A histidine, set in a loop between a tryptophan and an alanine, marks this site on a bacterial Fe2OG dioxygenase domain-containing protein. The surrounding surface mixes exposed backbone and charged side chains with hydrophobic patches.

The target sequence is: MKDIPDLFSLHPRPVSIPLDNGMLNYYPAFLQPAECGQYTCQLKTEINWKQENLRIFGKSYLTPRLTAWYGDTGAAYSYSGLKLSPEPWTPVLIQLRDMIVAATGCSFNSVLLNWYRDGNDSMGWHADDEKELGVNPVIASLSLGQERDFRFRRKDNHRKVFKVKLANGSLLVMGGSIQHFWQHALLKSAAIKGERINLTFRMIMAVNVHGR

The starting design is a 63-residue minibinder: DKEEKLEELRKEIEKINEEFKKKTGNSSSKITLDEDGELSNTGSNPLLLPRYEVIQFILDEIQ

Structure prediction before any mutation:
């Protein structure tokens, strides 16, 4: 799949982006520009942003973006006595979630926020395929600020690559089998100077009922 | 020097993968470094993806 159709609508209806194995629906103008500015300002103020620090070879490394995680009380990961729990929803996150639910008909119990301060911030190749997300998760990715290239590559052939430009105020809905067959990334780009905040809405399923 | 650093990196990748598998029971998500020097990660798990990203940074410094 080499071509992305130039069929983006100016209305809030999605454009289906063709790919083998999976579904991509893109809303280029899900939010109006004024709304984007207001939400960006509000999220920068209200969200408890953190940057992870990892120790490898006795040295400390910062991850290449700021993050935050919000959601329902039960939307947690439990591993080997370690519990990773989201912060409770805020009014702004509920508002954005409800808009996305209304547009997609899908339910979400969590949101992962990523703040890319400029083009040196990134997110490496991965798929949202852990068991806590279910087999064919529907994942809604809302973008605020600087347009960035969001790349997809096949797991079975990394040379099969395409990209989607995630514009300010856009929503990308990933579904079907896409997480089984494709990886995605937001690669570094030195030419990009603007910041981007991404909100990734997901349904995290309860997979551990031990301990109660 | 490069060869030694790459060997240490491959050992660290193996350690990360084994710890992830032990903690989560998940054997399908892992970090791989192929013969062409391409690093890949098959999952978004919060215990694996940030480590993949740091490993990629270290690999870029070696190469």
């Amino acid at each position: 799949m080499k071509d992305i159709p130039d069929l983006f609508s100016l209305h809030p209806r999605p454009v289906s982006i063709p790919l083998d194995n999976g579904m991509l629906n893109y809303y280029p103008a899900f939010l109006q520009p004024a709304e984007c500015g207001q939400y960006t300002c509000q999220l920068k103020t209200e969200i408890n942003w953190k940057q992870e620090n990892l120790r490898i070879f006795g040295k400390s490394y910062l991850t290449p973006r700021l993050t935050a995680w919000y959601g329902d009380t039960g939307a947690a990961y439990s591993y080997s006595g370690l519990k990773l729990s989201p912060e409770p929803w805020t009014p702004v996150l509920i508002q954005l979630r409800d808009m996305i639910v209304a547009a997609t008909g899908c339910s979400f119990n969590s949101v992962l926020l990523n703040w890319y301060r400029d083009g040196n911030d990134s997110m490496g190749w991965h798929a949202d395929d852990e068991k806590e997300l279910g087999v064919n998760p529907v994942i809604a990715s809302l973008s605020l600020g600087q347009e960035r290239d969001f790349r997809f590559r096949r797991k079975d052939n990394h040379r099969k690559v395409f990209k989607v430009k995630l514009a300010n105020g856009s929503l990308l809905v990933m579904g079907g089998s896409i997480q089984h067959f494709w990886q995605h990334a937001l690669l570094k780009s030195a030419a990009i100077k603007g910041e981007r905040i991404n909100l990734t809405f997901r349904m995290i399923m309860a997979v551990n009922v031990h301990g109660r | 020097d490069k060869e030694e650093k790459l060997e240490e990196l491959r050992k660290e990748i193996e350690k990360i993968n084994e710890e992830f598998k032990k903690k989560t029971g998940n054997s399908s998500s892992k970090i791989t470094l192929d013969e062409d020097g391409e690093l890949s990660n098959t999952g978004s798990n919060p215990l694996l993806l940030p480590r993949y990203e740091v490993i990629q940074f270290i690999l870029d410094e070696i190469q």

The binder meets the target with two helices, its second strand and the loop after that strand. The histidine is target H126. Each candidate adds substitutions to the running best, which at first is the starting design. All the structures and binding effects described here are computed, with nothing measured in an experiment.

The first candidate, T24S/P50Q, leaves predicted affinity about the same. In the binder's first helix, S24 gives up threonine's packing against target Y79. In the second helix, the longer Q50 keeps proline's contact with target E52 and also reaches T63. The loss and gain may offset each other, and the starting design stays.

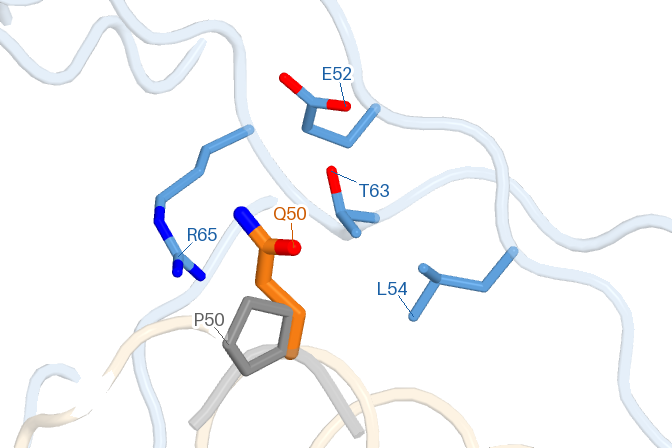
P50Q beside target E52, L54, T63 and R65, with the old side chain in gray, the new one in orange and target residues in blue. Here and below, any dashes link polar atoms that lie close in one sampled model; the description keeps to bonds found in a majority of the models.

With E53D, the modelled interface improves. This second-helix residue keeps its salt bridge to target R65 and its contact with P64, while trading a hydrogen bond to the G124 backbone for packing against T63. Elsewhere, binder N41 and G43 gain backbone hydrogen bonds to target W125 and A127, and binder E61 pairs with target K59. The shorter acid may let the binder settle more comfortably. E53D is carried forward.

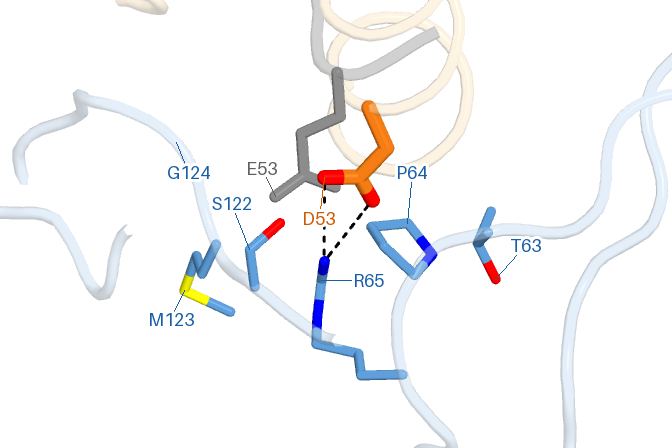
E53D with target T63, P64, R65 and S122 through G124.

L47Y/L49W/I58M has a neutral predicted effect. In the binder's loop, Y47 exchanges target Y79 and L84 for L82. In the second helix, the bulky W49 rests against target M123, G124 and H126, where leucine made little contact, and M58 keeps isoleucine's partners. The added bulk brings no net benefit, so none of these substitutions is kept.

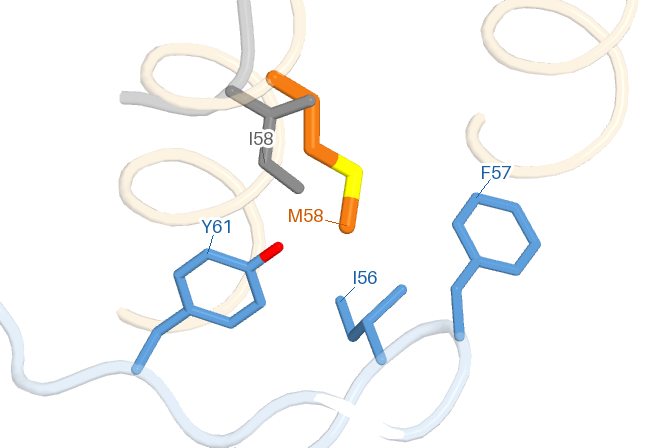
I58M among target I56, F57 and Y61.

R51E reverses a charge in the second helix, and predicted affinity hardly moves. Arginine only grazes target L54 in the running best, and glutamate is similarly loose against L54 and I56. Neither has a charged partner on the target, which may explain the indifference. R51 stays.

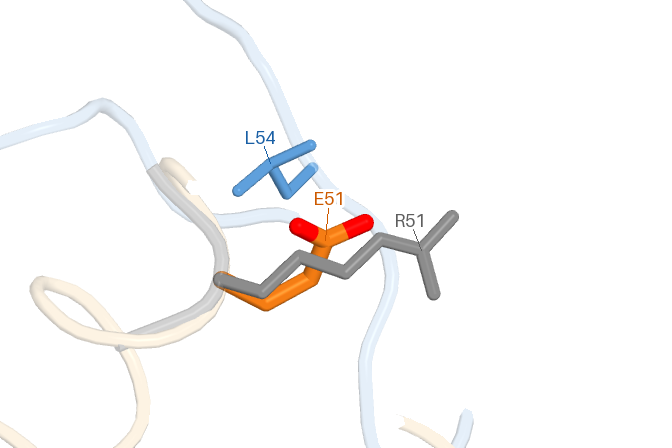
R51E next to target L54.

For E8S/L39Y, the predicted effect is strongly negative. Position 8, in the first helix, only brushes target F57 before and after. On the binder's strand, Y39 loses the backbone hydrogen bond that L39 made to target R153 and finds little packing in return. Binder N41 also loses its backbone bond to target W125. A disturbed strand is a plausible cause, though the two substitutions are not tested separately.

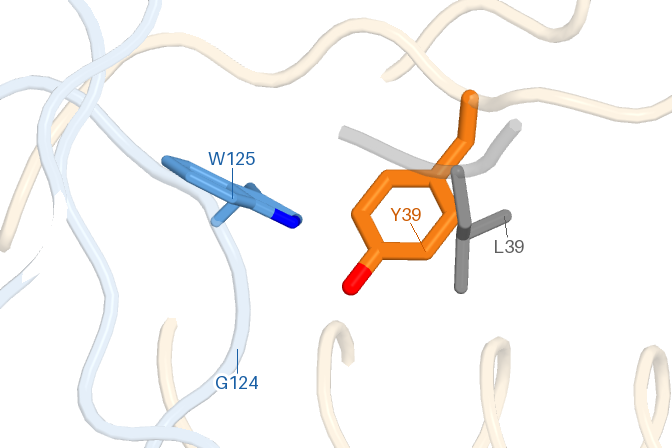
L39Y near target G124 and W125.

S29M/R51P lowers predicted affinity. M29, in a binder loop, now leans on target E130, and P51 sits closer against target L54, but binder E61 loses its salt bridge to target K59. The contacts alone do not settle the cause. Proline lacks a backbone NH, and placing one straight after binder P50 may strain the helix.

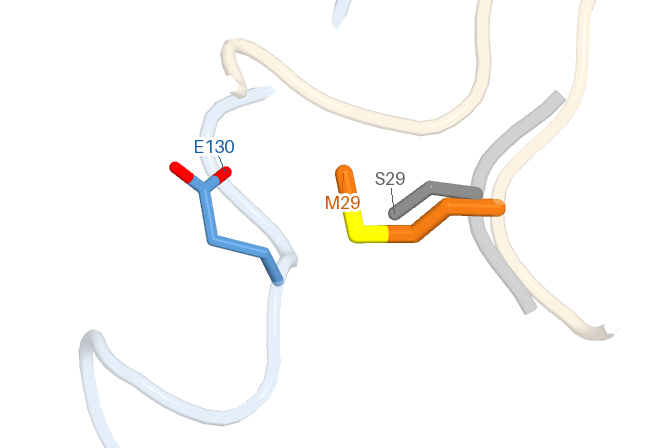
S29M alongside target E130.

T42S removes a methyl group from the binder's strand, and predicted affinity is higher. Threonine merely skims target A127 and D129, whereas serine forms a hydrogen bond with D129. The unbranched side chain may be freer to aim its hydroxyl at that residue. Binder K23 also picks up contact with target L82, and T42S joins the running best.

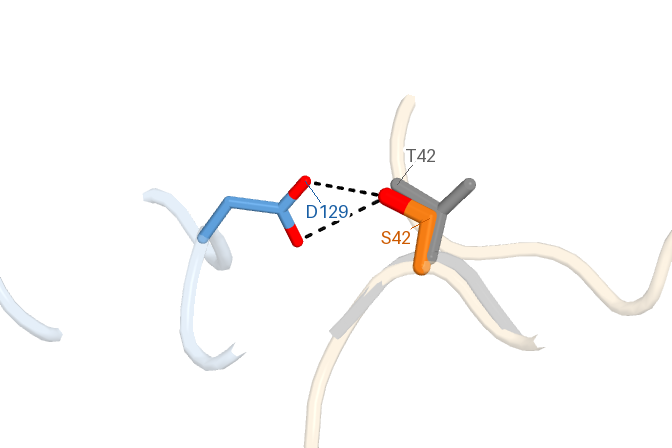
T42S with target D129.

The modelled interface for E12N/L49I deteriorates sharply. In the first helix, the shorter N12 still touches target F57 but no longer I56. I49 gains packing against target M123 and H126, yet binder N41 loses its backbone bond to target A127, and the binder's loop loses contacts with target Y77 and Y79. These scattered losses may outweigh the local gain.

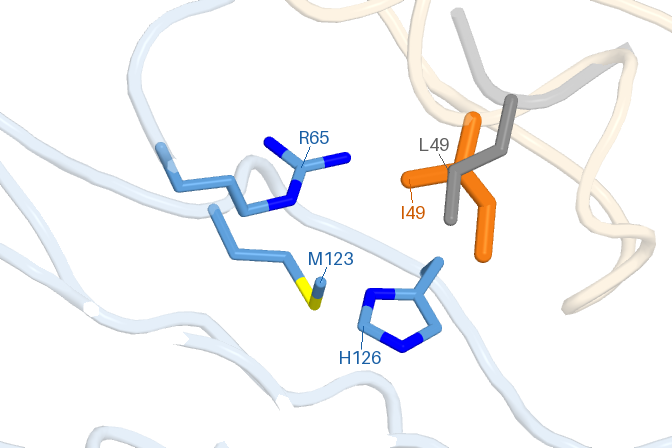
L49I near target R65, M123 and H126.

E38D/P50I has a negative predicted effect. On the binder's strand, D38 keeps the hydrogen bond to target H158 but loses glutamate's salt bridge to R153. I50 spreads from target E52 onto L54 and T63, while binder L47 slips off target Y79 and L82. Either the shorter acid or the branched residue early in the helix could be responsible.

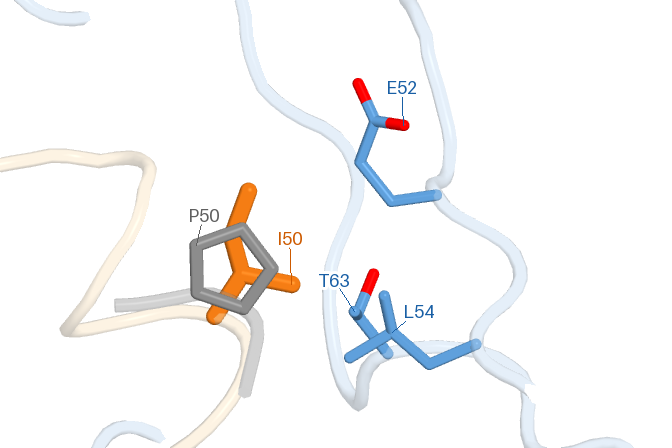
P50I against target E52, L54 and T63.

With I16M/S44H/L47I, predicted affinity is much lower. M16 reaches from the first helix to target I56. In the loop, H44 adds packing against target L112, H126, D128 and R202 but loses serine's side-chain bond to E130, while I47 retains only target L84. Binder N41, S42 and N45 all lose hydrogen bonds, suggesting that fitting a ring at position 44 may displace its neighbors.

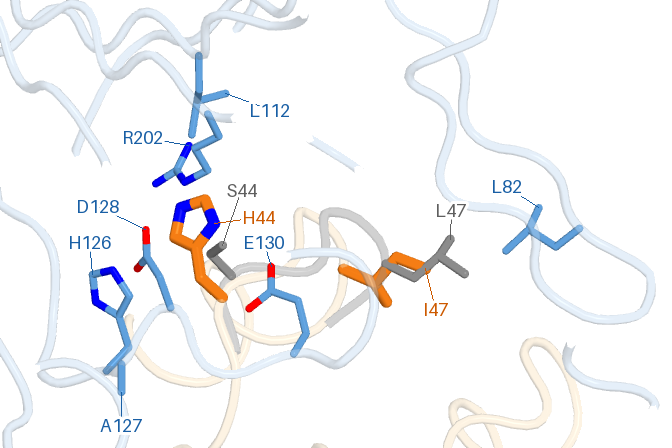
S44H and L47I with target L82, L112, H126, D128, E130 and R202.

Y52V, in the second helix, makes no clear difference to predicted affinity. Tyrosine lies against target G124 and hydrogen bonds to the W125 backbone, whereas valine scarcely reaches W125. The tyrosine's contacts appear dispensable, or perhaps new packing by binder E8 and L9 on target F57 compensates. The running best is unchanged.

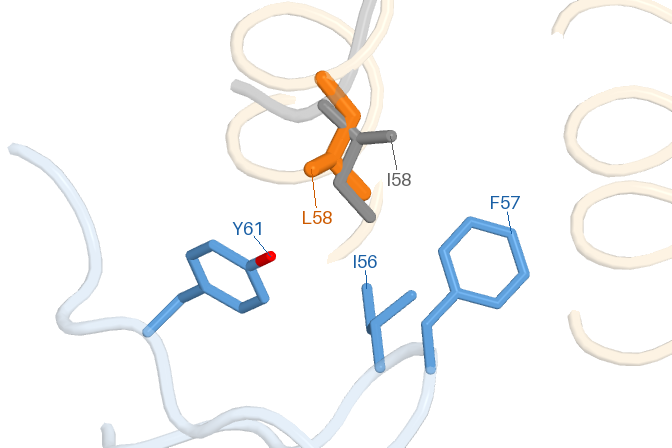
I58L among target I56, F57 and Y61.

Correction of order: the candidate E38D/P50L/I58L precedes Y52V, starts from the same running best, and lowers predicted affinity. D38 again loses the salt bridge to target R153. L50 adds contact with target T63, and L58 keeps target I56, F57 and Y61, but the binder's own F57 leaves target T63 and P64. E38D is common to this setback and E38D/P50I, although both also replace P50, so the cause remains open.

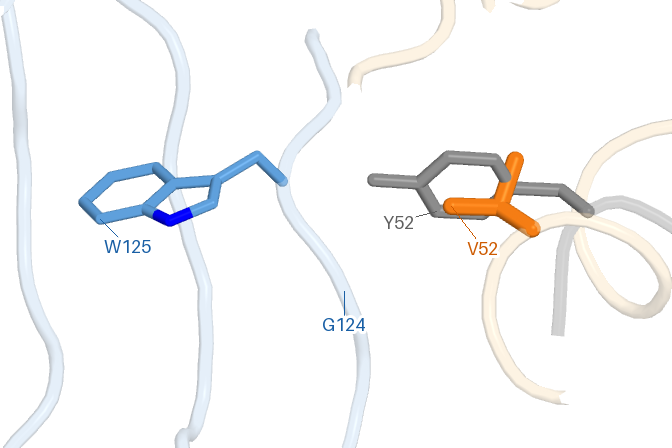
Y52V beside target G124 and W125.

Under E12H/R51I, the modelled interface deteriorates. H12 keeps target F57 and loses I56, just as asparagine did. I51 packs more closely on target L54 than arginine, but binder D53 and F57 both lose target T63. Glutamate's flexible reach may matter at position 12, though no candidate changes it alone.

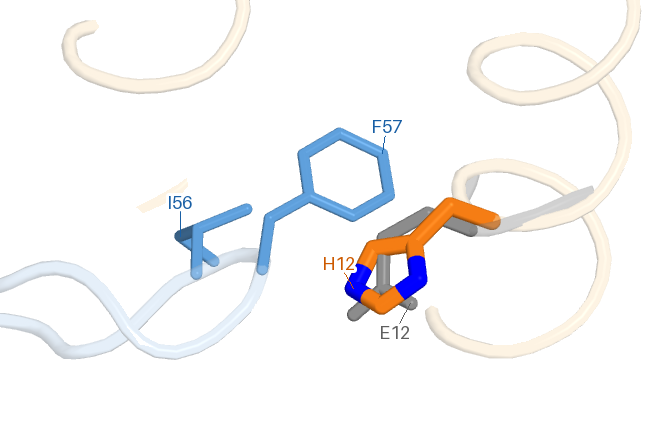
E12H next to target I56 and F57.

N41L/Y52F gives a large rise in predicted affinity. On the strand, L41 preserves the backbone hydrogen bonds to target W125 and A127 and adds packing against H126. F52 stays on target G124 but, lacking a hydroxyl, drops the bond to W125. Nonpolar side chains may suit this spot because they cover the paired backbones without burying extra polar groups. The gain belongs to the pair and comes despite binder S42 losing its bond to target D129. Both are kept.

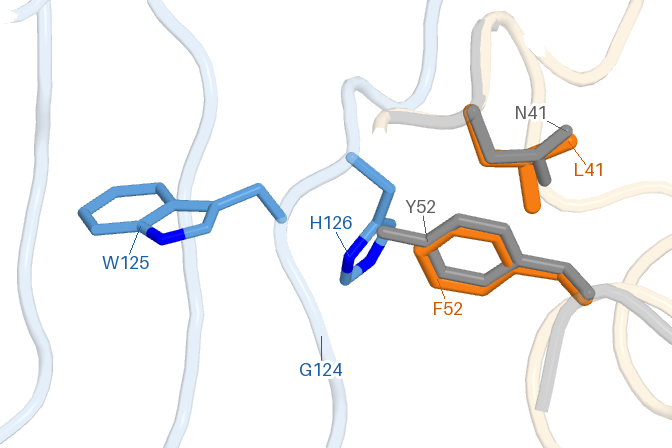
N41L and Y52F with target G124, W125 and H126.

The predicted effect of N26D/L49M/F57I is positive. M49 reaches target H126, binder I57 keeps phenylalanine's contact with target Y61, and binder F52 gains target W125. In a loop, D26 brings a negative charge near target E132, which would normally be unfavorable. Flexible methionine may fit well, but touching H126 cannot be the whole explanation, since tryptophan and isoleucine did so too. All three substitutions enter the running best.

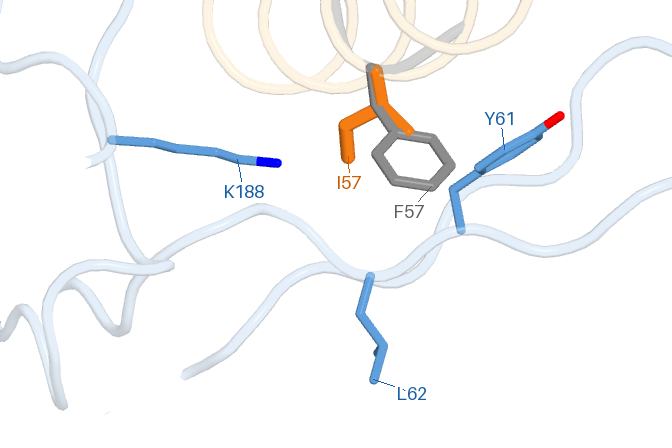
Binder F57I near target Y61, L62 and K188.

K23L/E38R/P50L leaves predicted affinity roughly level. L23, in the first helix, holds target L82 as lysine did, and L50 keeps target E52 and L54. R38 still touches target H158, but loses the R153 salt bridge and sits near the like-charged R159. That this is tolerated argues against blaming the E38D results on the salt bridge alone. The candidate is not retained.

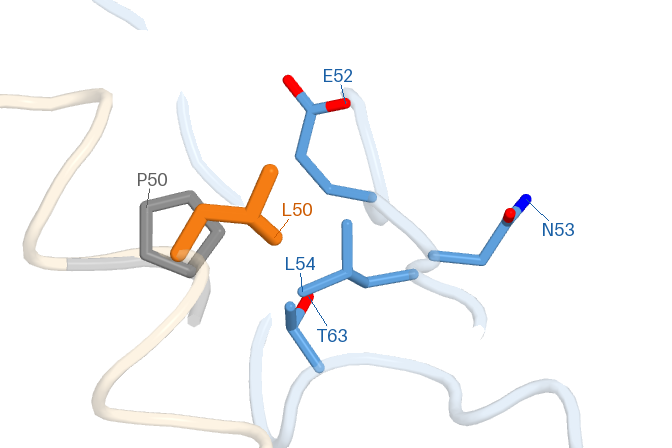
P50L beside target E52, N53, L54 and T63.

For E8D, the predicted effect is negligible. The shorter acid in the first helix rests on target F57, which glutamate only grazed, while binder K23 loses target L82. This looks like an even trade, and E8 stays.

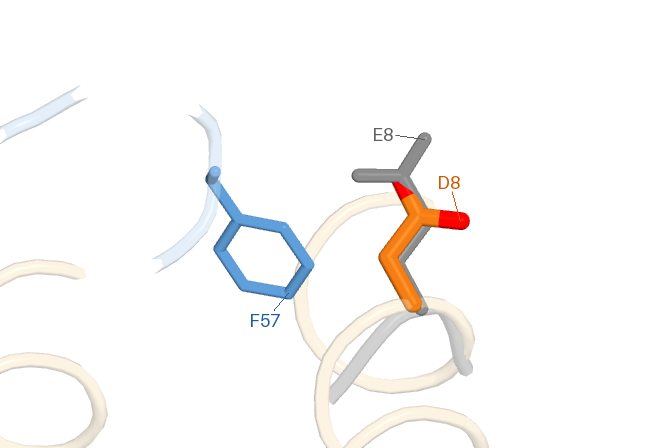
E8D with target F57.

The best design overall carries N26D/N41L/T42S/L49M/Y52F/E53D/F57I. Its predicted affinity is much higher than that of the starting design, and its interface is modelled with confidence.

Its sequence is: DKEEKLEELRKEIEKINEEFKKKTGDSSSKITLDEDGELSLSGSNPLLMPRFDVIQIILDEIQ

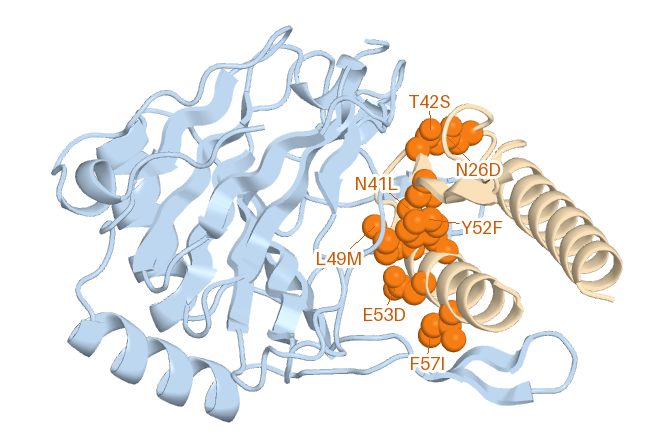
The final complex, with the target in pale blue, the binder in pale orange and side chains that differ from the start as orange spheres.

The predictions favor a binder whose backbone, at positions 41 and 43, pairs with target W125 and A127, with nonpolar side chains around that pairing. Binder L41 and M49 cover target H126, and binder F52 lies on target G124 and W125, although each arrived alongside other substitutions. The cleanest evidence supports two short polar side chains: serine at binder position 42, near target D129, and aspartate at 53, facing target R65.

Around this center, the favored design keeps a small S44 that hydrogen bonds to target E130 and R202, and sets loop residues 45 to 47 against target Y77, Y79 and L84. Aliphatic side chains at binder positions 54, 57 and 58 cover the patch formed by target L54, I56, F57 and Y61. Glutamates remain at binder positions 12, 38 and 61, reaching target I56, R153 and K59 respectively.

The predictions discourage rings at binder positions 39 and 44, replacement of E12, aspartate at 38, and proline or isoleucine at 51, with the caution that all were tried only in combinations. The largest predicted losses each add some packing while breaking a backbone hydrogen bond from binder position 41, so extra bulk looks like a poor trade when it disturbs that strand.